User: The target is a haloacid dehalogenase superfamily protein from Bacillales.

Target sequence: MNVLWDFDGTIFDTYPSLVEGFVKVSQKDLDRIEVLKWLKLDSKTAFKHYGISEDQRGEFEKFHNHYSKQSSRPFDYIGDALASVDQNIIVTHRDKESTKYLLDQFHLAKYFKEIVSVEEDGFTRKPHVSSYEYVLKTHSIDLVVGDRELDLIPARQLKIKTVAFQNPNIEADFHIESYEDFIPTVLNQL

Starting binder: QSSSREQEEQEDDLVEWMKDVLELNEPGRPEVMKEVAEQLQNVFGMTPAEVMAIVARAREEMRAEQ

This is the structural model for those sequences.
């Protein structure tokens, strides 16, 4: 069993840090729920929607990177889920250095065969299939886990089974709210 | 107090996002467009007609930018 994972909002609970960093950089009293909606859609689009300048983007990225390294934690039971399968691969819009740092802080890096940073590795952003097609050239993938529809769209195109994590409103083959359900709800039903 | 200006700004920015989606997922992938449309319905509470209006605006603006 080989699984492809998104990182933010799937392995690590990084959206609270991302939302707070976004609100702080904007220096406006923004609705955090609306900010989260835009950030989950696409961060570039969120910046444009709220009028965050290129100078503020640099400050945001520094603050987010620093704050998430200090405060972001993996979701409960993710280690058990990662240990329950043969290989794990990450495909993320996050940079590799930050991704690896967070994994190392919680001794999770050992579970991953490869980390693909979509733009850093020269691929088109999800939902474009290019990063997933790259992974499939050297690995077989049986399952894709993500929290956003953009993570699951390319998997469906490639006829790979999908898991939506903490997002009951998107279409997926399986929906889980906690990784304690990964084995009984997903793996045992494959 | 909701503002029609705020809704127009939201729609304008969603149109720009949709243009990125359409550019990357050209017409051979109707299943991608279905799932993207469902994302707008589920996340932003849009009706199917509102989603189609976003798509139509995006396509028209892309043609005008040629």
């Amino acid at each position: 069993m080989n699984v492809l994972w998104d990182f933010d909002g799937t392995i690590f609970d990084t959206y609270p840090s991302l939302v707070e960093g976004f609100v702080k950089v904007s220096q406006k009293d923004l609705d955090r729920i609306e900010v989260l909606k835009w950030l989950k859609l696409d961060s570039k689009t969120a910046f444009k929607h709220y009028g965050i300048s290129e100078d503020q983007r640099g400050e945001f990225e520094k603050f987010h990177n620093h704050y998430s390294k200090q405060s972001s934690r993996p979701f409960d039971y993710i280690g058990d889920a990662l240990a329950s399968v043969d290989q794990n691969i990450i495909v993320t819009h996050r940079d590799k250095e930050s991704t690896k740092y967070l994994l190392d802080q919680f001794h999770l890096a050992k579970y991953f065969k490869e980390i693909v940073s979509v733009e850093e590795d020269g691929f088109t952003r999800k939902p474009h299939v290019s990063s997933y097609e790259y992974v499939l050239k050297t690995h077989s993938i049986d399952l894709v886990v993500g929290d956003r529809e953009l993570d699951l769209i390319p998997a469906r195109q490639l006829k790979i089974k999908t898991v939506a994590f903490q997002n009951p409103n998107i279409e997926a083959d399986f929906h889980i709210e906690s990784y304690e359900d990964f084995i009984p709800t997903v793996l045992n039903q494959l | 107090q909701s503002s029609s200006r705020e809704q127009e700004e939201q729609e304008d920015d969603l149109v720009e996002w949709m243009k990125d989606v359409l550019e990357l997922n050209e017409p051979g992938r109707p299943e991608v467009m279905k799932e993207v449309a469902e994302q707008l319905q589920n996340v932003f509470g849009m009706t199917p007609a509102e989603v189609m209006a976003i798509v139509a605006r995006a396509r028209e603006e892309m043609r005008a930018e040629q």

Model: All structures and binding effects here are computed estimates that have not been tested by experiment.

User: What happens with leucine in place of both Gln10 and Asp13 in the binder's first helix, and aspartate in place of Arg29 in its second?

Model: Computed binding goes down. Neither this variant nor the starting design settles into a reliable pose, so there are no contacts to explain the difference. The starting design remains the current lead.

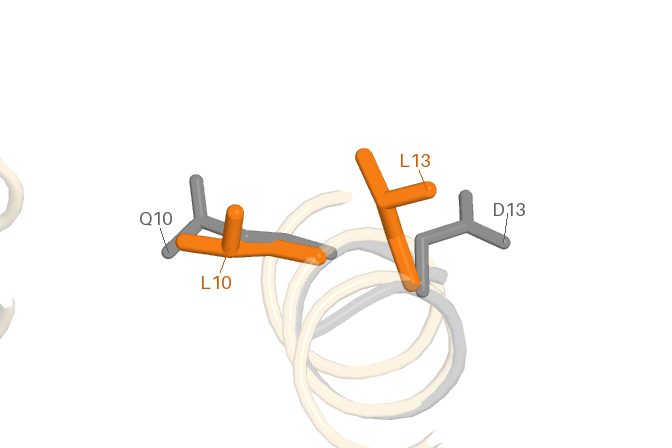
Leucine in place of the binder's Gln10 and Asp13, with old side chains gray and new ones orange; target residues, blue in these close-ups, are too distant to appear. Throughout, dashed lines are the polar contacts of just the one model drawn; a bond that most other predictions lack is treated as absent in the text.

User: And alanine in place of Glu35, in the second helix?

Model: The modelled interface improves, making this the current lead. The binder now has a credible pose, with Ala35 against the target's Ile153. A small nonpolar side chain probably suits that hydrophobic neighbor better than a long, charged one.

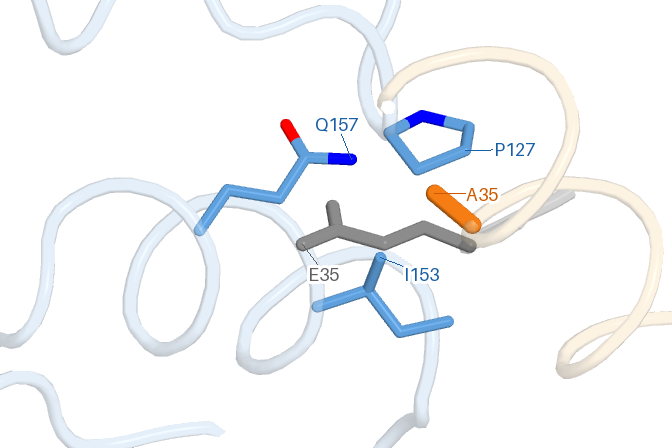
Alanine in place of the binder's Glu35, with target residues Pro127, Ile153 and Gln157.

User: What about asparagine in place of that Ala35?

Model: Computed binding is about the same. Asn35 gives up the packing on the target's Ile153 and only grazes its Glu171, so that particular contact seems dispensable. Alanine stays.

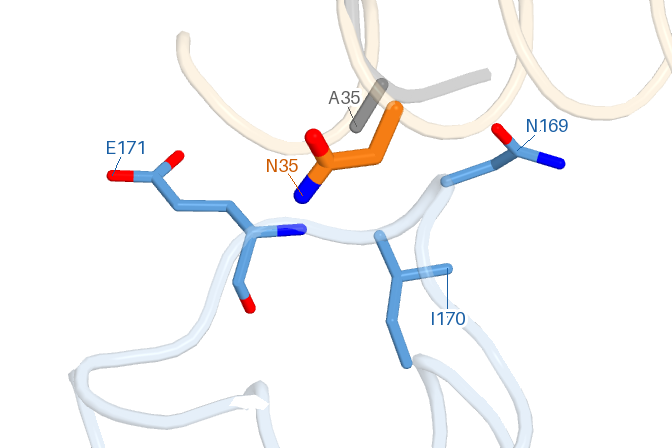
Asparagine in place of the binder's Ala35, with target residues Asn169, Ile170 and Glu171.

User: How does leucine in place of Trp17, in the first helix, fare?

Model: It is expected to hurt. Trp17 rests on the target's Leu41, Asp42 and Thr45, whereas the leucine variant has no dependable pose. A broad aromatic ring probably covers this patch in a way leucine cannot. Tryptophan is retained.

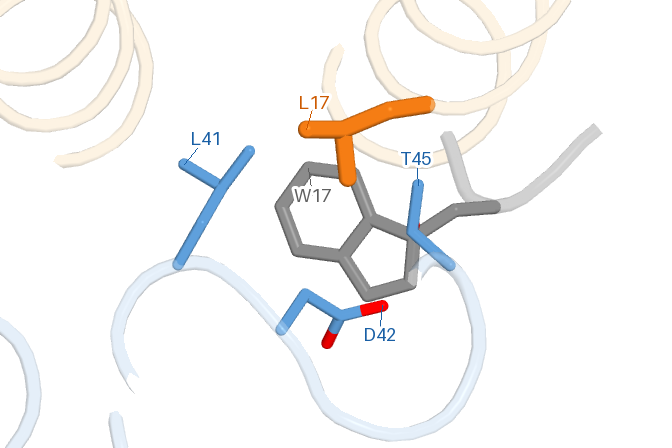
Leucine in place of the binder's Trp17, with target residues Leu41, Asp42 and Thr45.

User: Suppose we put glutamine in place of Asp13, serine in place of Glu31, methionine in place of Ala35 and lysine in place of Val43?

Model: That brings a large predicted loss, and none is kept. In the current lead, Asp13 packs against the target's Trp38 and His49 and hydrogen-bonds to the histidine, while Glu31, Ala35 and Val43 meet the target's Gln157, Ile153 and Lys37, respectively. The variant's pose is uncertain, and no single substitution can be blamed.

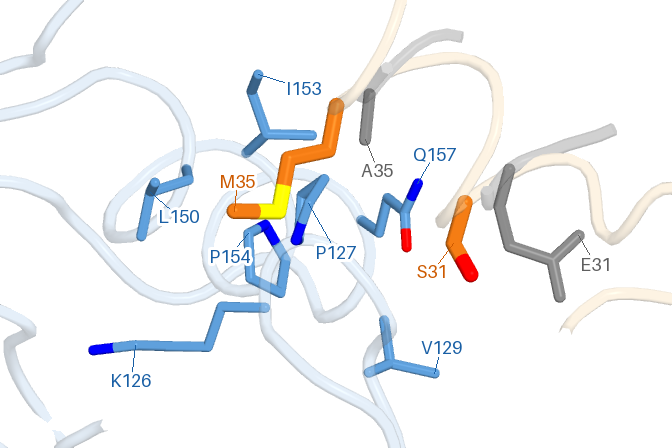
Methionine in place of the binder's Ala35 and serine in place of its Glu31, with target residues including Pro127, Ile153 and Gln157.

User: What does methionine in place of Ala35 do alone?

Model: The modelled interface deteriorates, so alanine stays. Its packing on the target's Ile153 gives way to an unreliable pose. Since alanine and asparagine are tolerated while glutamate and methionine fare worse, length may matter more here than polarity.

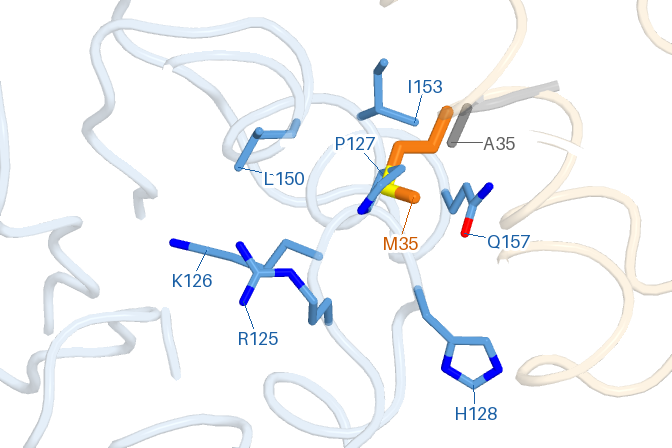
Methionine in place of the binder's Ala35, with target residues including Pro127, Leu150 and Ile153.

User: What about glutamate in place of Asp13, glutamine in place of Leu24, methionine in place of Glu31 and leucine in place of Phe44?

Model: This is expected to be a much weaker binder, and the current lead stands. No convincing pose remains. Besides altering the contacts of Asp13 and Glu31 and a marginal one from Leu24, the set removes the Phe44 ring, which lies against the target's Lys37, Trp38 and Leu41. That could be costly, but this trial does not isolate it.

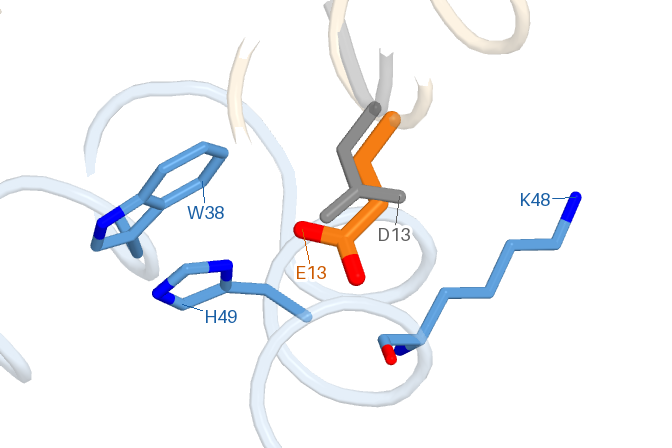
Glutamate in place of the binder's Asp13, with target residues Trp38, Lys48 and His49.

User: And glutamate in place of Leu24, in the loop between the helices?

Model: Computed binding goes up, and this becomes the current lead. Leu24 only brushes the target's Thr124, and Glu24 makes no lasting contact, so the contacts do not explain the gain. A charged side chain may simply suit a solvent-facing loop better.

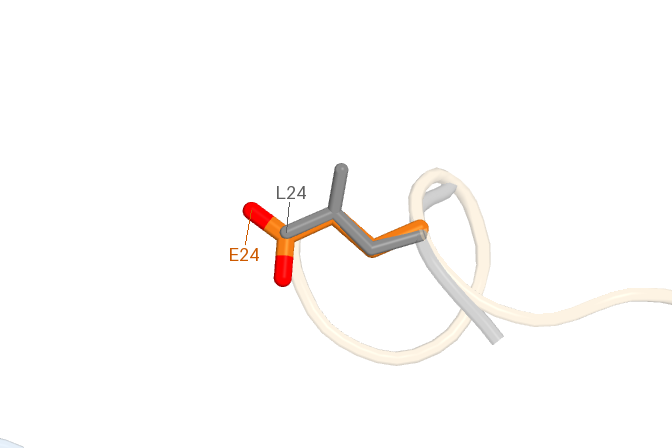
Glutamate in place of the binder's Leu24, with no target residue near enough to draw.

User: How about lysine in place of Asn42, in the second helix?

Model: It is a predicted loss, so asparagine stays. Asn42 lightly touches the target's Glu149, Asn169 and Ile170. Lys42 packs on Asn169 and hydrogen-bonds to its backbone, while the binder's Val32 and Gln39 pick up the target's Ile153 and Glu149. These contacts look favorable and leave the result unexplained.

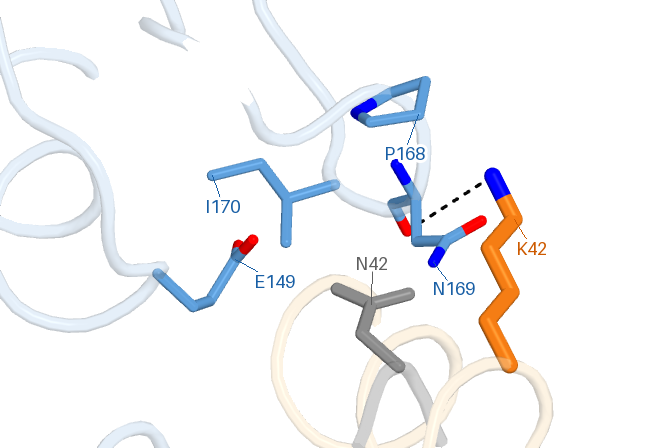
Lysine in place of the binder's Asn42, with target residues Glu149, Pro168, Asn169 and Ile170.

User: What does alanine in place of Glu38, in the same helix, do?

Model: The modelled interface is essentially unchanged. Both side chains pack on the target's Glu149, and alanine removes a negative charge close to its Glu171. That repulsion may be mild, or offset by something else glutamate offers. Glu38 stays.

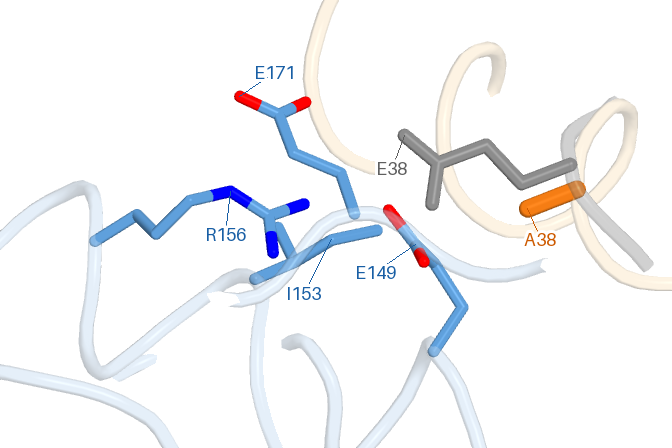
Alanine in place of the binder's Glu38, with target residues Glu149, Ile153, Arg156 and Glu171.

User: And phenylalanine in place of nearby Leu40?

Model: Computed binding goes down sharply, and leucine is retained. Leu40 makes only glancing contact with the target's Leu41, yet phenylalanine leaves no trustworthy pose. The larger ring may crowd the interface or disturb the packing between the binder's own helices.

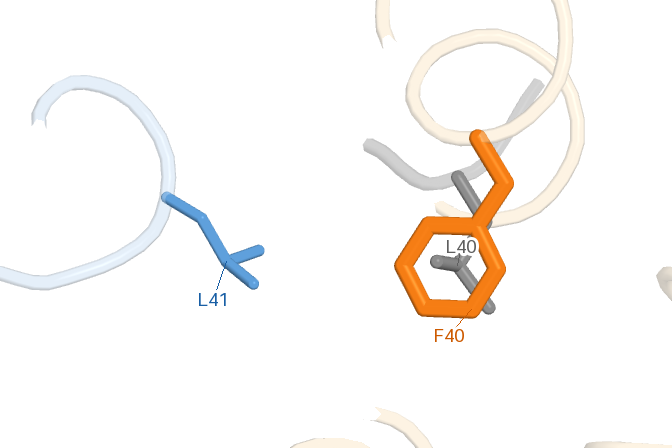
Phenylalanine in place of the binder's Leu40, with target residue Leu41.

User: What happens with serine in place of Asp13?

Model: It is expected to help, and it joins the current lead. Like aspartate, Ser13 packs against the target's Trp38 and His49 and hydrogen-bonds to the histidine. The binder's Gln39 also gains contact with the target's Glu149. Serine plausibly keeps the bond without the cost of partly burying a charge. Leucine, glutamine and glutamate at this position appear only alongside other substitutions, so their own effects are unknown.

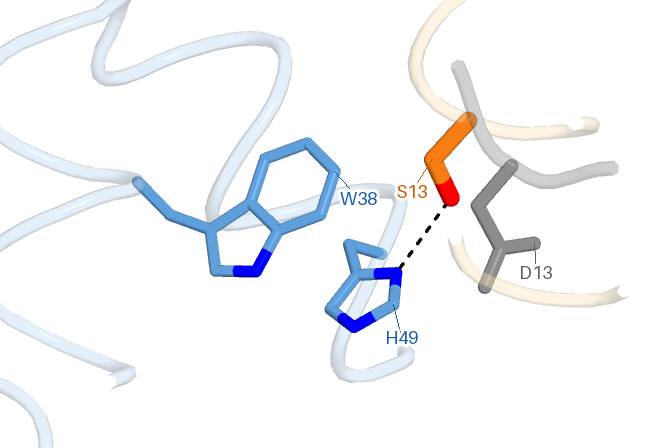
Serine in place of the binder's Asp13, with target residues Trp38 and His49.

User: What about tyrosine in place of Trp17, arginine in place of Lys19, isoleucine in place of Val21 and glutamine in place of Val43?

Model: Together they give a predicted gain, and all are carried forward. Tyr17 covers the target's Leu41, Asp42 and Thr45 as tryptophan does, consistent with a preference for an aromatic ring. Positions 19 and 21 make no steady target contact before or after, and Gln43 touches the target's Lys37 more lightly than valine does.

Elsewhere, the binder's Glu31 gains the target's Pro127 and His128, Gln39 hydrogen-bonds to the backbone of the target's Lys40, and Ala35 leaves Ile153. The credit belongs to the set as a whole.

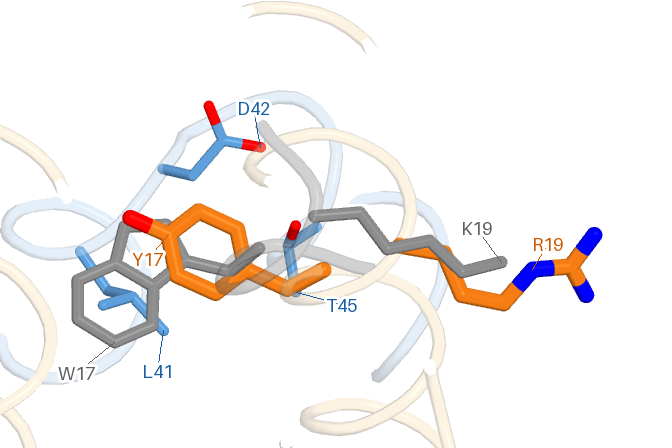
Tyrosine in place of the binder's Trp17 and arginine in place of its Lys19, with target residues Leu41, Asp42 and Thr45.

User: And lysine in place of Ser2, aspartate in place of Asn25 and arginine in place of Lys34?

Model: This is expected to be a stronger binder, and it becomes the current lead. Near the binder's N-terminus, Lys2 forms a salt bridge with the target's Glu34, where serine has no stable partner. Loop position 25 still makes no lasting contact. Arg34 keeps lysine's packing on the target's Ile153 and, though also positive, avoids its close approach to the target's Arg156.

The binder's Tyr17 now hydrogen-bonds to the backbone of the target's Leu41, and Gln43 to the target's Glu149 and Asn167. Meanwhile, the binder's Arg29 and Val32 lose contact with His128 and Pro127, respectively. The substitutions' separate contributions are unknown.

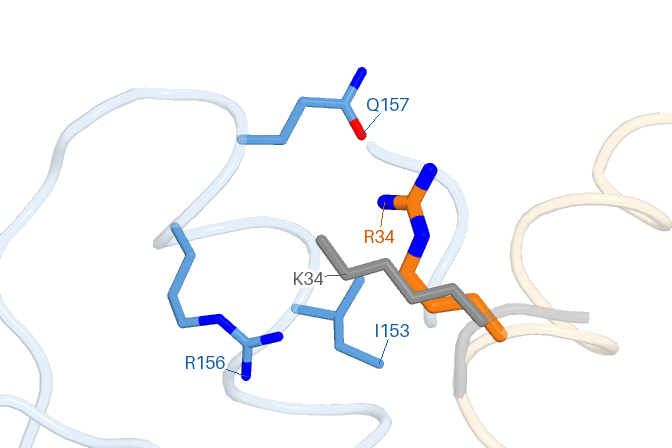
Arginine in place of the binder's Lys34, with target residues Ile153, Arg156 and Gln157.

User: How does tyrosine in place of Leu14, in the first helix, fare?

Model: The modelled interface deteriorates, so leucine stays. Both residues pack on the target's Trp38, and the contacts give no clear reason. Tyrosine may be too bulky or polar there.

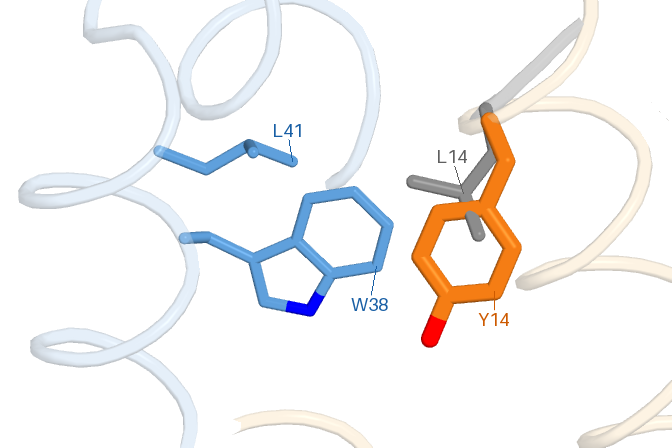
Tyrosine in place of the binder's Leu14, with target residues Trp38 and Leu41.

User: Which design comes out best overall?

Model: It is the one that adds Lys2, Asp25 and Arg34 to the earlier retained substitutions. It has a confidently modelled interface and is predicted to bind far better than the starting design.

Its sequence: QKSSREQEEQEDSLVEYMRDILEEDEPGRPEVMRAVAEQLQNQFGMTPAEVMAIVARAREEMRAEQ

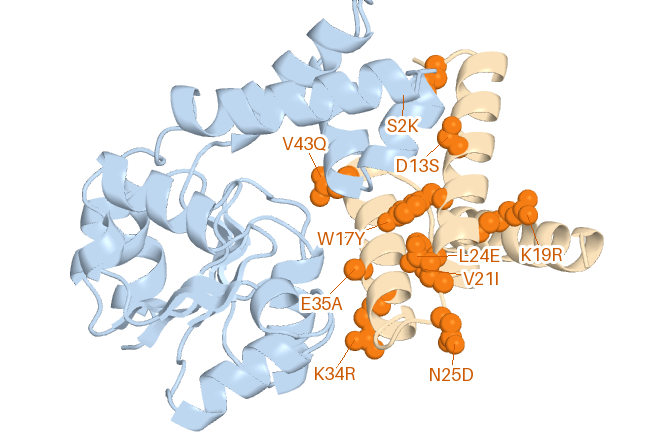
The whole complex, with the target pale blue, the binder pale orange and side chains that differ from the start as orange spheres.

User: So what does this target want from a binder?

Model: The predictions favor close packing around the target's Trp38 and Leu41. On the binder, that means an aromatic ring at 17, leucine at 14 and 40, and a small, neutral hydrogen-bonding residue at 13, facing the target's His49. The binder's Gln10 and Phe44 also cover this patch, though neither is tested alone.

Along the second helix, the models favor a short side chain at 35, near the target's Pro127, with Arg34 against the target's Ile153. Neutral amides at 39, 42 and 43 supply hydrogen bonds to the target's Lys40 backbone, Glu149, Asn167 and Asn169. The binder's Lys2, Glu16 and Glu38 form salt bridges with the target's Glu34, Lys48 and Arg156, respectively, although alanine does as well at 38 in an earlier design. In the binder's loop, glutamate is preferred to leucine at 24.

The predictions argue against long side chains at binder position 35, leucine at 17, lysine at 42, tyrosine at 14 and, especially, phenylalanine at 40.